# Substitutions in a minibinder against a plant chitinase

The target is a flowering-plant chitinase, or one domain of it: MVPFAWGYCLVKEVKPTDPPYYGRGPIQLTHMYNYQQAGDALNLDLVNNPDLVSSDPVVAFRTAIWFWMTAQSPKPSCHAVITNQWTPSDDDRSLGRVPGYGMATNIINGKLECGKVNPTDGDNDRVGFYKRYCDMLQIGPGENLDCSNQMYYGN

The starting design is an 80-residue helical minibinder: NPDVDKLFILLKFAKEKRGADNPTVQRLEKLLNWVEDQVDKGVISNKDVDIIFELAKTVLKGYLLPDATNQEIDDFVLSN

The site is largely helical. One target stretch presents D56, P57, V58, F61, I65 and W68, another H79 and I82, and a third R132, Y133 and M136, with a loop contributing P26. The binder meets this surface mainly through its helices 2 and 3. Every structure and outcome here is computed rather than measured, so all statements about binding are predictions. Each design is made from the best one so far, the incumbent, and compared with it.

## L31→Y/K47→D

Binder L31, in helix 2, lies against target F61 and R62, while K47, in helix 3, rests on target I82. With both replaced, computed binding goes down. The tyrosine adds target I65, but the aspartate only grazes target T83, and packing against target A5, W68 and M69 is lost elsewhere. Either substitution could be responsible.

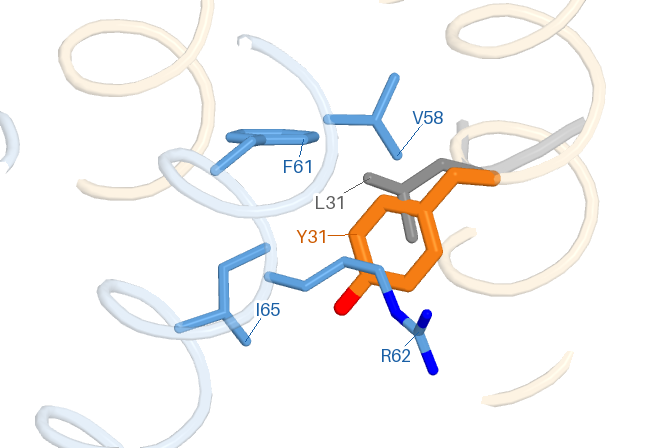
L31→Y, with the old side chain in gray, the new one in orange, and target V58, F61, R62 and I65 in blue. The close-ups each come from a single predicted structure, whose polar contacts are dashed; a bond that most other predictions lack is treated as absent in the text.

## R27→V/L78→I

In helix 2, binder R27 forms a salt bridge with target D56 and leans on V58; in helix 4, binder L78 touches target M136. The pair is strongly disfavored by the calculation, which yields no reliable complex. Losing the salt bridge is a plausible cause, though this design cannot separate the substitutions.

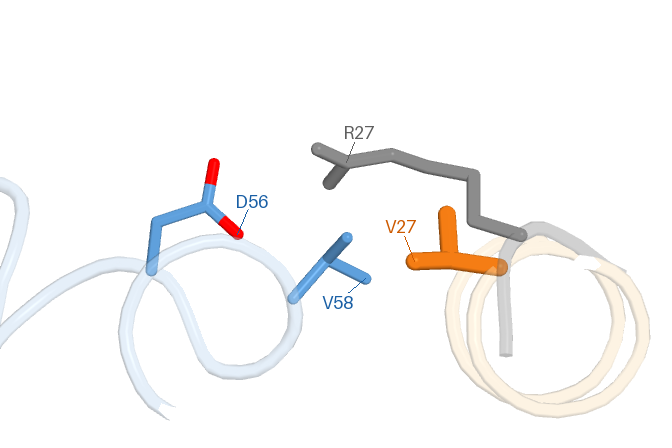
R27→V superimposed on the incumbent's pose, beside target D56 and V58.

## A56→I

Binder A56, in helix 3, points its methyl group at target F61. The predicted effect of isoleucine is strongly negative, and the binder can no longer be placed with confidence. A β-branched side chain carries its bulk close to the backbone, which may suit this helical position poorly.

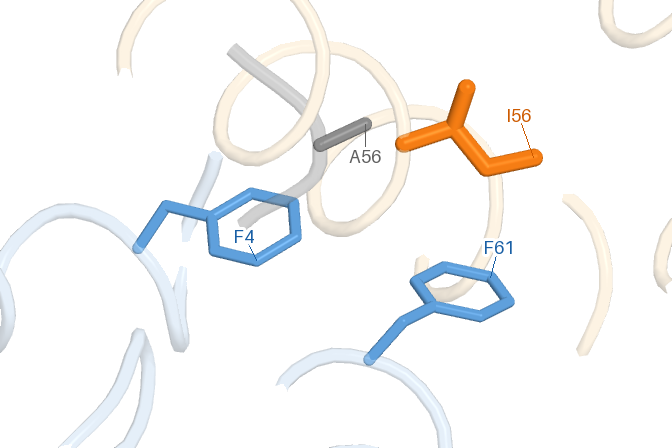
A56→I near target F4 and F61.

## A56→F

The same alanine facing target F61 now becomes phenylalanine. Computed binding goes up sharply, and this design becomes the incumbent. The partner is still F61, so the likely gain is in the quality of the packing: phenylalanine is unbranched at the β-carbon and offers a broad aromatic surface to the target's ring.

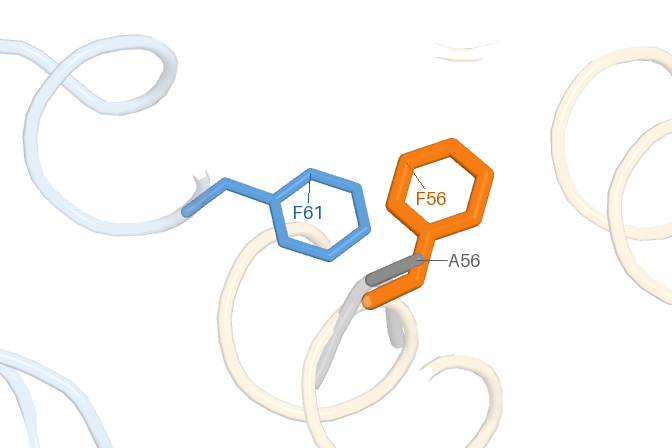
A56→F beside target F61.

## K47→W

Binder K47, which touches target I82, is exchanged for tryptophan. The substitution is predicted to be neutral and is not kept. The indole retains I82 and also reaches target Y130 and I139. These added contacts bring no evident benefit, and they do not themselves explain why.

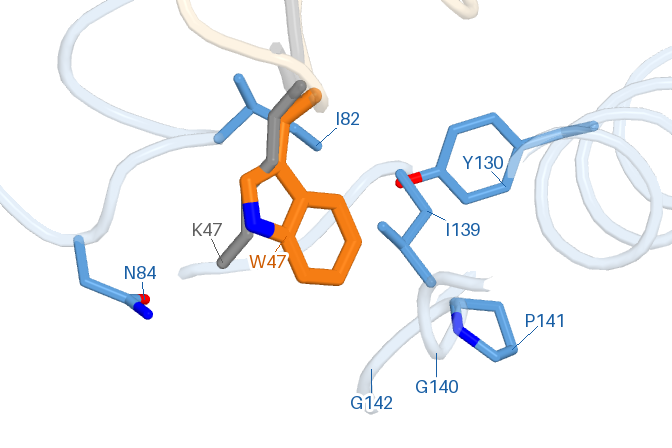
K47→W among target residues including I82, N84, Y130 and I139.

## L78→I

Binder L78, against target M136, is now changed alone. The design scores about level with the incumbent, so leucine stays. Isoleucine makes no persistent contact with the target, suggesting that this bit of packing matters little. It also points to R27→V as the trouble in the earlier pair, although that design lacked binder F56.

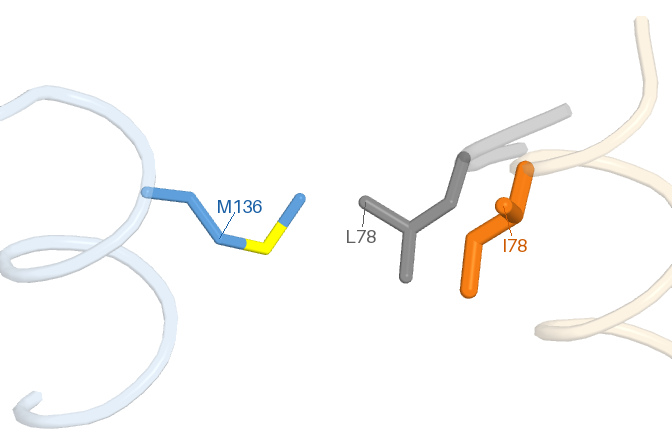
L78→I next to target M136.

## R27→H/L55→F

Binder R27 pairs with target D56 and touches V58, while binder L55, in helix 3, nestles among target P26, F61 and A64. This design scores far below the incumbent and has no dependable binding mode. Histidine may fail to sustain the salt bridge, phenylalanine may crowd the leucine's niche, or both.

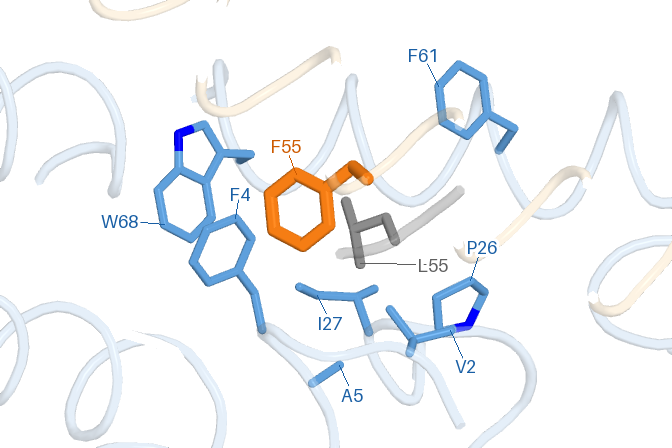
L55→F among target residues including F4, P26, F61 and W68.

## D48→M/I51→M

Early in helix 3, binder D48 hydrogen-bonds to target W68 and H79 and touches M69; binder I51 also lies against W68. Methionine at both positions is predicted to be highly deleterious, leaving the binder's placement uncertain. A thioether is a poor replacement for a carboxylate as a hydrogen-bond acceptor, but the loss of the isoleucine may contribute too.

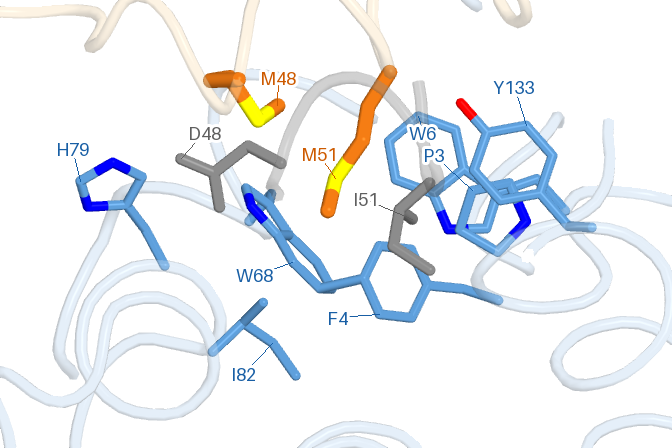
D48→M/I51→M with target residues including W68, H79, I82 and Y133.

## F56→T

Threonine replaces binder F56, the ring that meets target F61. Computed binding goes down steeply, and no trustworthy pose emerges. Threonine gives up the aromatic surface and, like isoleucine, is β-branched. Since even alanine supports a defined complex, the problem is probably shape as well as size.

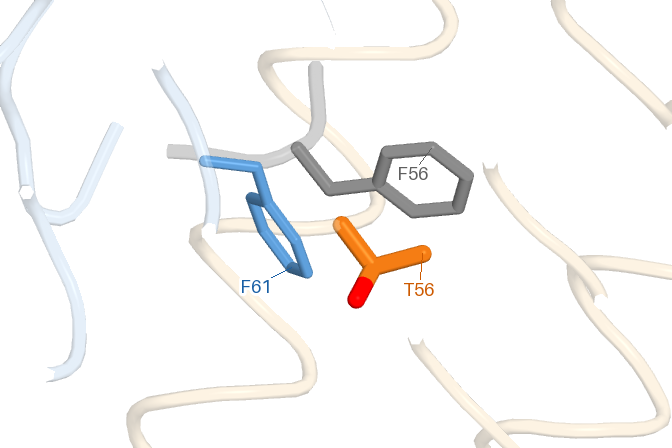
F56→T facing target F61.

## F53→V/V59→W

On helix 3, binder F53 contacts target Y133, and binder V59 fits against target P57 and F61. The predicted effect of shrinking the first and enlarging the second is strongly negative. Without a reliable structure the cause is open: tryptophan may be too large for its slot, or valine may cover the target tyrosine poorly.

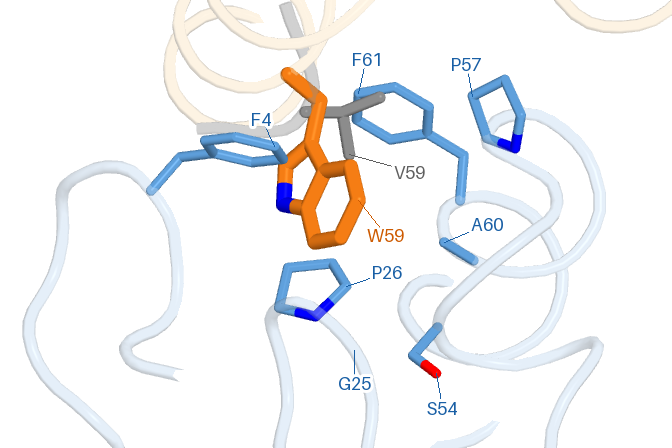
V59→W among target residues including P26, P57, A60 and F61.

## K6→W

Binder K6, in helix 1, touches target L137. With tryptophan there, computed binding is essentially unchanged, and the lysine is retained. The indole contacts target M136 instead, apparently an even trade of one hydrophobic neighbor for the next.

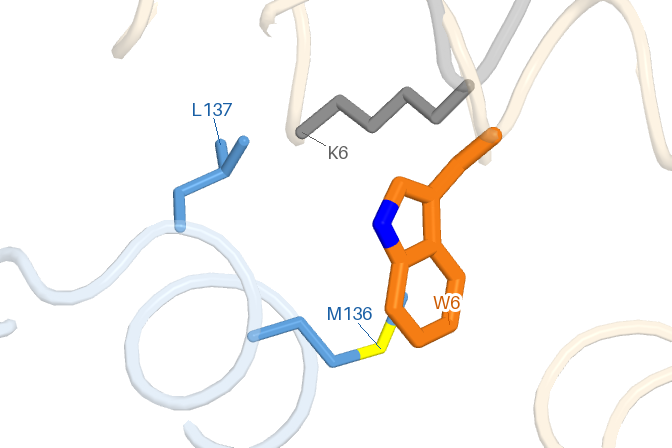
K6→W alongside target M136 and L137.

## L32→F/E54→K

Binder L32, in helix 2, is another neighbor of target F61, and binder E54, in helix 3, lies against target Y133. The calculation heavily disfavors this pair and cannot settle on a pose. An extra ring could overfill the space around F61, and the charge reversal could upset local electrostatics; neither is tested alone.

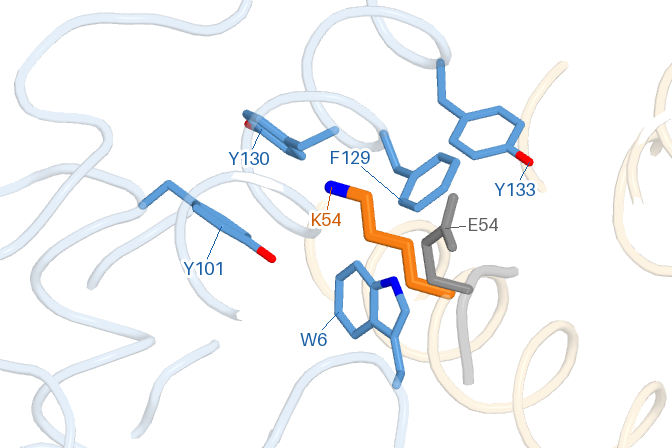
E54→K superimposed on the incumbent's pose, with target W6, Y101, F129, Y130 and Y133.

## D3→Q/G62→K

Neither binder D3, in helix 1, nor G62, in helix 3, has a lasting contact with the target. The design scores above the incumbent, and both substitutions are carried forward. The glutamine reaches target L137 and the lysine target Y8, while binder Y63 loses target S55. Longer side chains seem to extend the interface at its edges, though the credit cannot be divided between them.

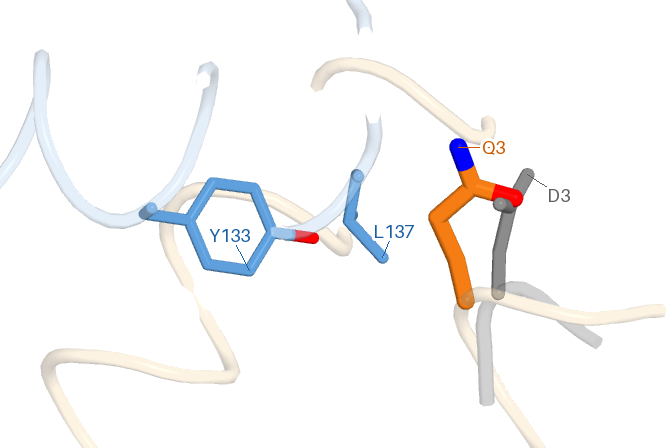
D3→Q near target Y133 and L137.

## R27→I

Binder R27, the partner of target D56 and V58, now becomes isoleucine. The substitution is predicted to be severely deleterious, with no well-defined complex. Isoleucine could in principle pack against the valine but offers the aspartate nothing, which suggests that the charge pair is what counts here.

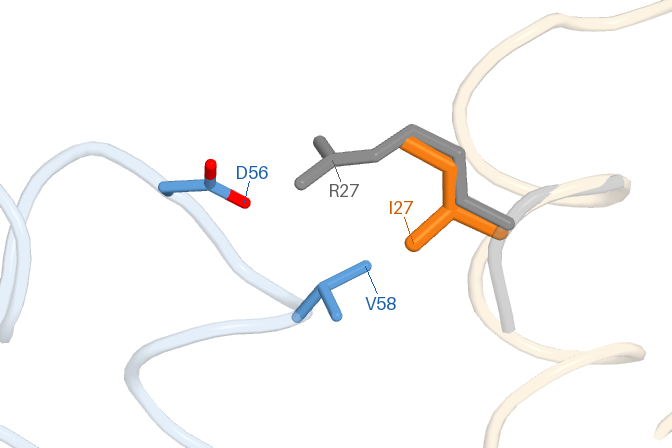
R27→I superimposed on the incumbent's pose, near target D56 and V58.

## D48→Q

Glutamine takes the place of binder D48, which hydrogen-bonds to target W68 and H79. Computed binding goes down by a wide margin, and the pose becomes unreliable. Glutamine can hydrogen-bond too, but it is longer and uncharged, so this site appears to need aspartate's reach, its charge, or both.

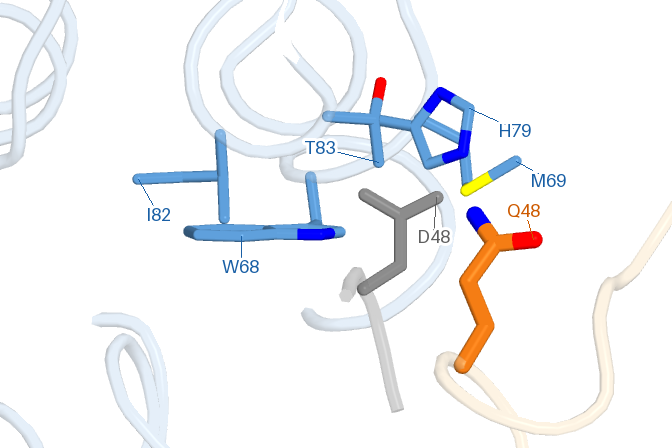
D48→Q with target W68, M69, H79, I82 and T83.

## R27→H

Histidine is now the only substitution, replacing the binder arginine that bridges to target D56 and touches V58. The design scores far below the incumbent. Here there is a pose to inspect: histidine keeps V58 but loses the salt bridge. Elsewhere, binder L55 slips off target F61 and binder Y63 regains target S55. Short and mostly uncharged, histidine probably fails for the same reason as valine and isoleucine.

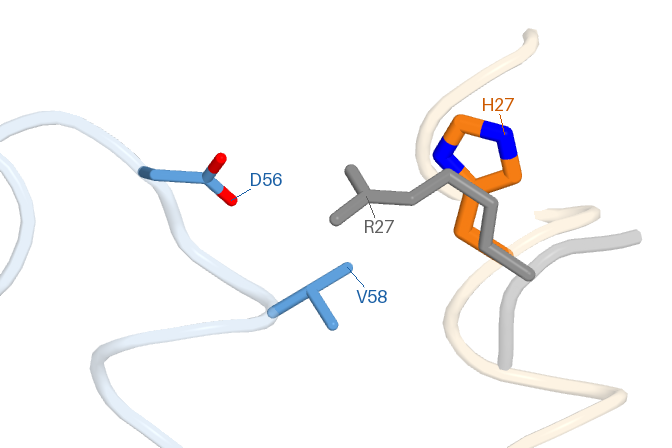
R27→H beside target D56 and V58.

## D50→V

Binder D50, in helix 3, sits against target Y133 and hydrogen-bonds to it. Valine is favored by the calculation, and this design becomes the incumbent. The hydrogen bond goes, but the new side chain nests among target Y130, Y133, C134, L137 and I139. This patch is largely nonpolar, so covering it with valine likely costs less than stripping water from a carboxylate.

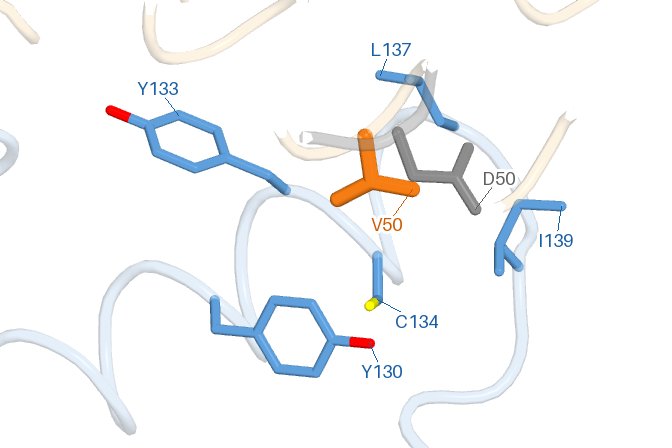
D50→V among target Y130, Y133, C134, L137 and I139.

## S45→N

Binder S45, in the loop before helix 3, only brushes target T83. Asparagine is predicted to be neutral, and serine stays. The longer side chain makes fuller contact with T83, but this peripheral polar position seems to contribute little either way.

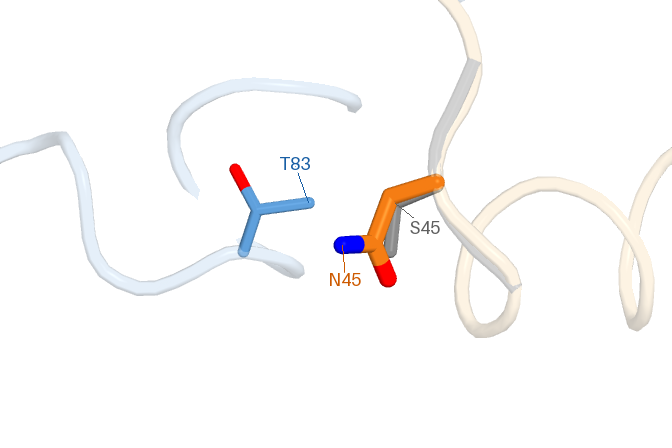
S45→N next to target T83.

## L28→W/L55→M

Binder L28, in helix 2, touches target V58, and binder L55 now contacts target F4, P26, F61 and A64. The design scores about the same as the incumbent and is not adopted. The tryptophan keeps V58, adds target P57 and hydrogen-bonds to its backbone; the methionine trades target F4 and P26 for I65 and W68. Binder Y63 gains target A60, while binder V59 loses P57. Gains and losses may simply cancel.

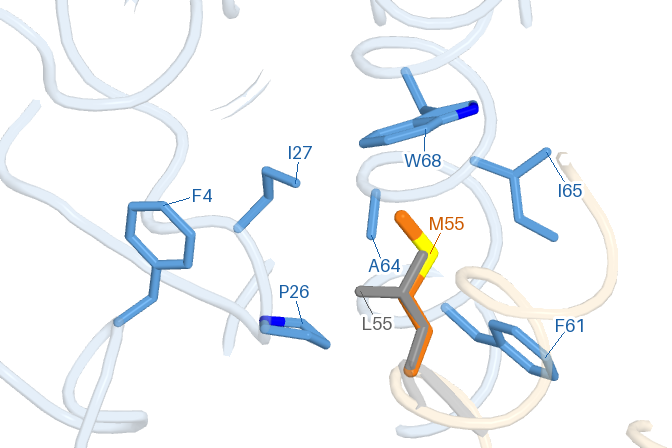
L55→M among target residues including F4, P26, F61, A64, I65 and W68.

## The final design and what the target wants

The best design of the series carries D3→Q/D50→V/A56→F/G62→K, and its computed binding is far above that of the start: NPQVDKLFILLKFAKEKRGADNPTVQRLEKLLNWVEDQVDKGVISNKDVVIIFELFKTVLKKYLLPDATNQEIDDFVLSN

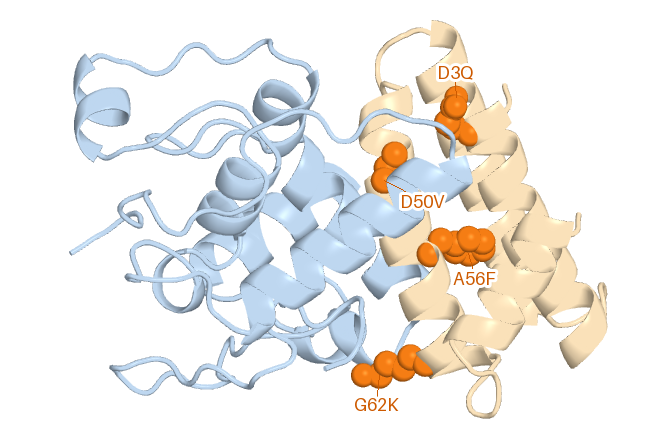
The whole complex, with the target in pale blue, the binder in pale orange, and the side chains of D3→Q/D50→V/A56→F/G62→K as orange spheres.

The predictions favor a hydrophobic cluster around target F61, built from binder L31, L32, I52, L55, F56 and V59. Phenylalanine is the best residue tested at binder position 56, where β-branched isoleucine and threonine are strongly disfavored. A second patch, around target Y133 and L137, is covered by binder F53 and V50, with nonpolar valine preferred to aspartate.

They also favor keeping two charged anchors: binder R27 for the salt bridge to target D56, and binder D48 for hydrogen bonds to target W68 and H79. Every design that replaces either is predicted to bind far worse, even with a polar substitute.

At the edges, binder Q3 and K62 are favored as a pair, whereas the single substitutions at binder positions 6, 45, 47 and 78 are predicted to be neutral, so extra contact alone is no guarantee of gain. Larger aromatics at binder positions 31, 32, 55 and 59 deserve caution, though each appears only in a disfavored pair. Overall, the predictions favor nonpolar side chains of the right shape on the two patches, with the arginine and aspartate anchors left intact.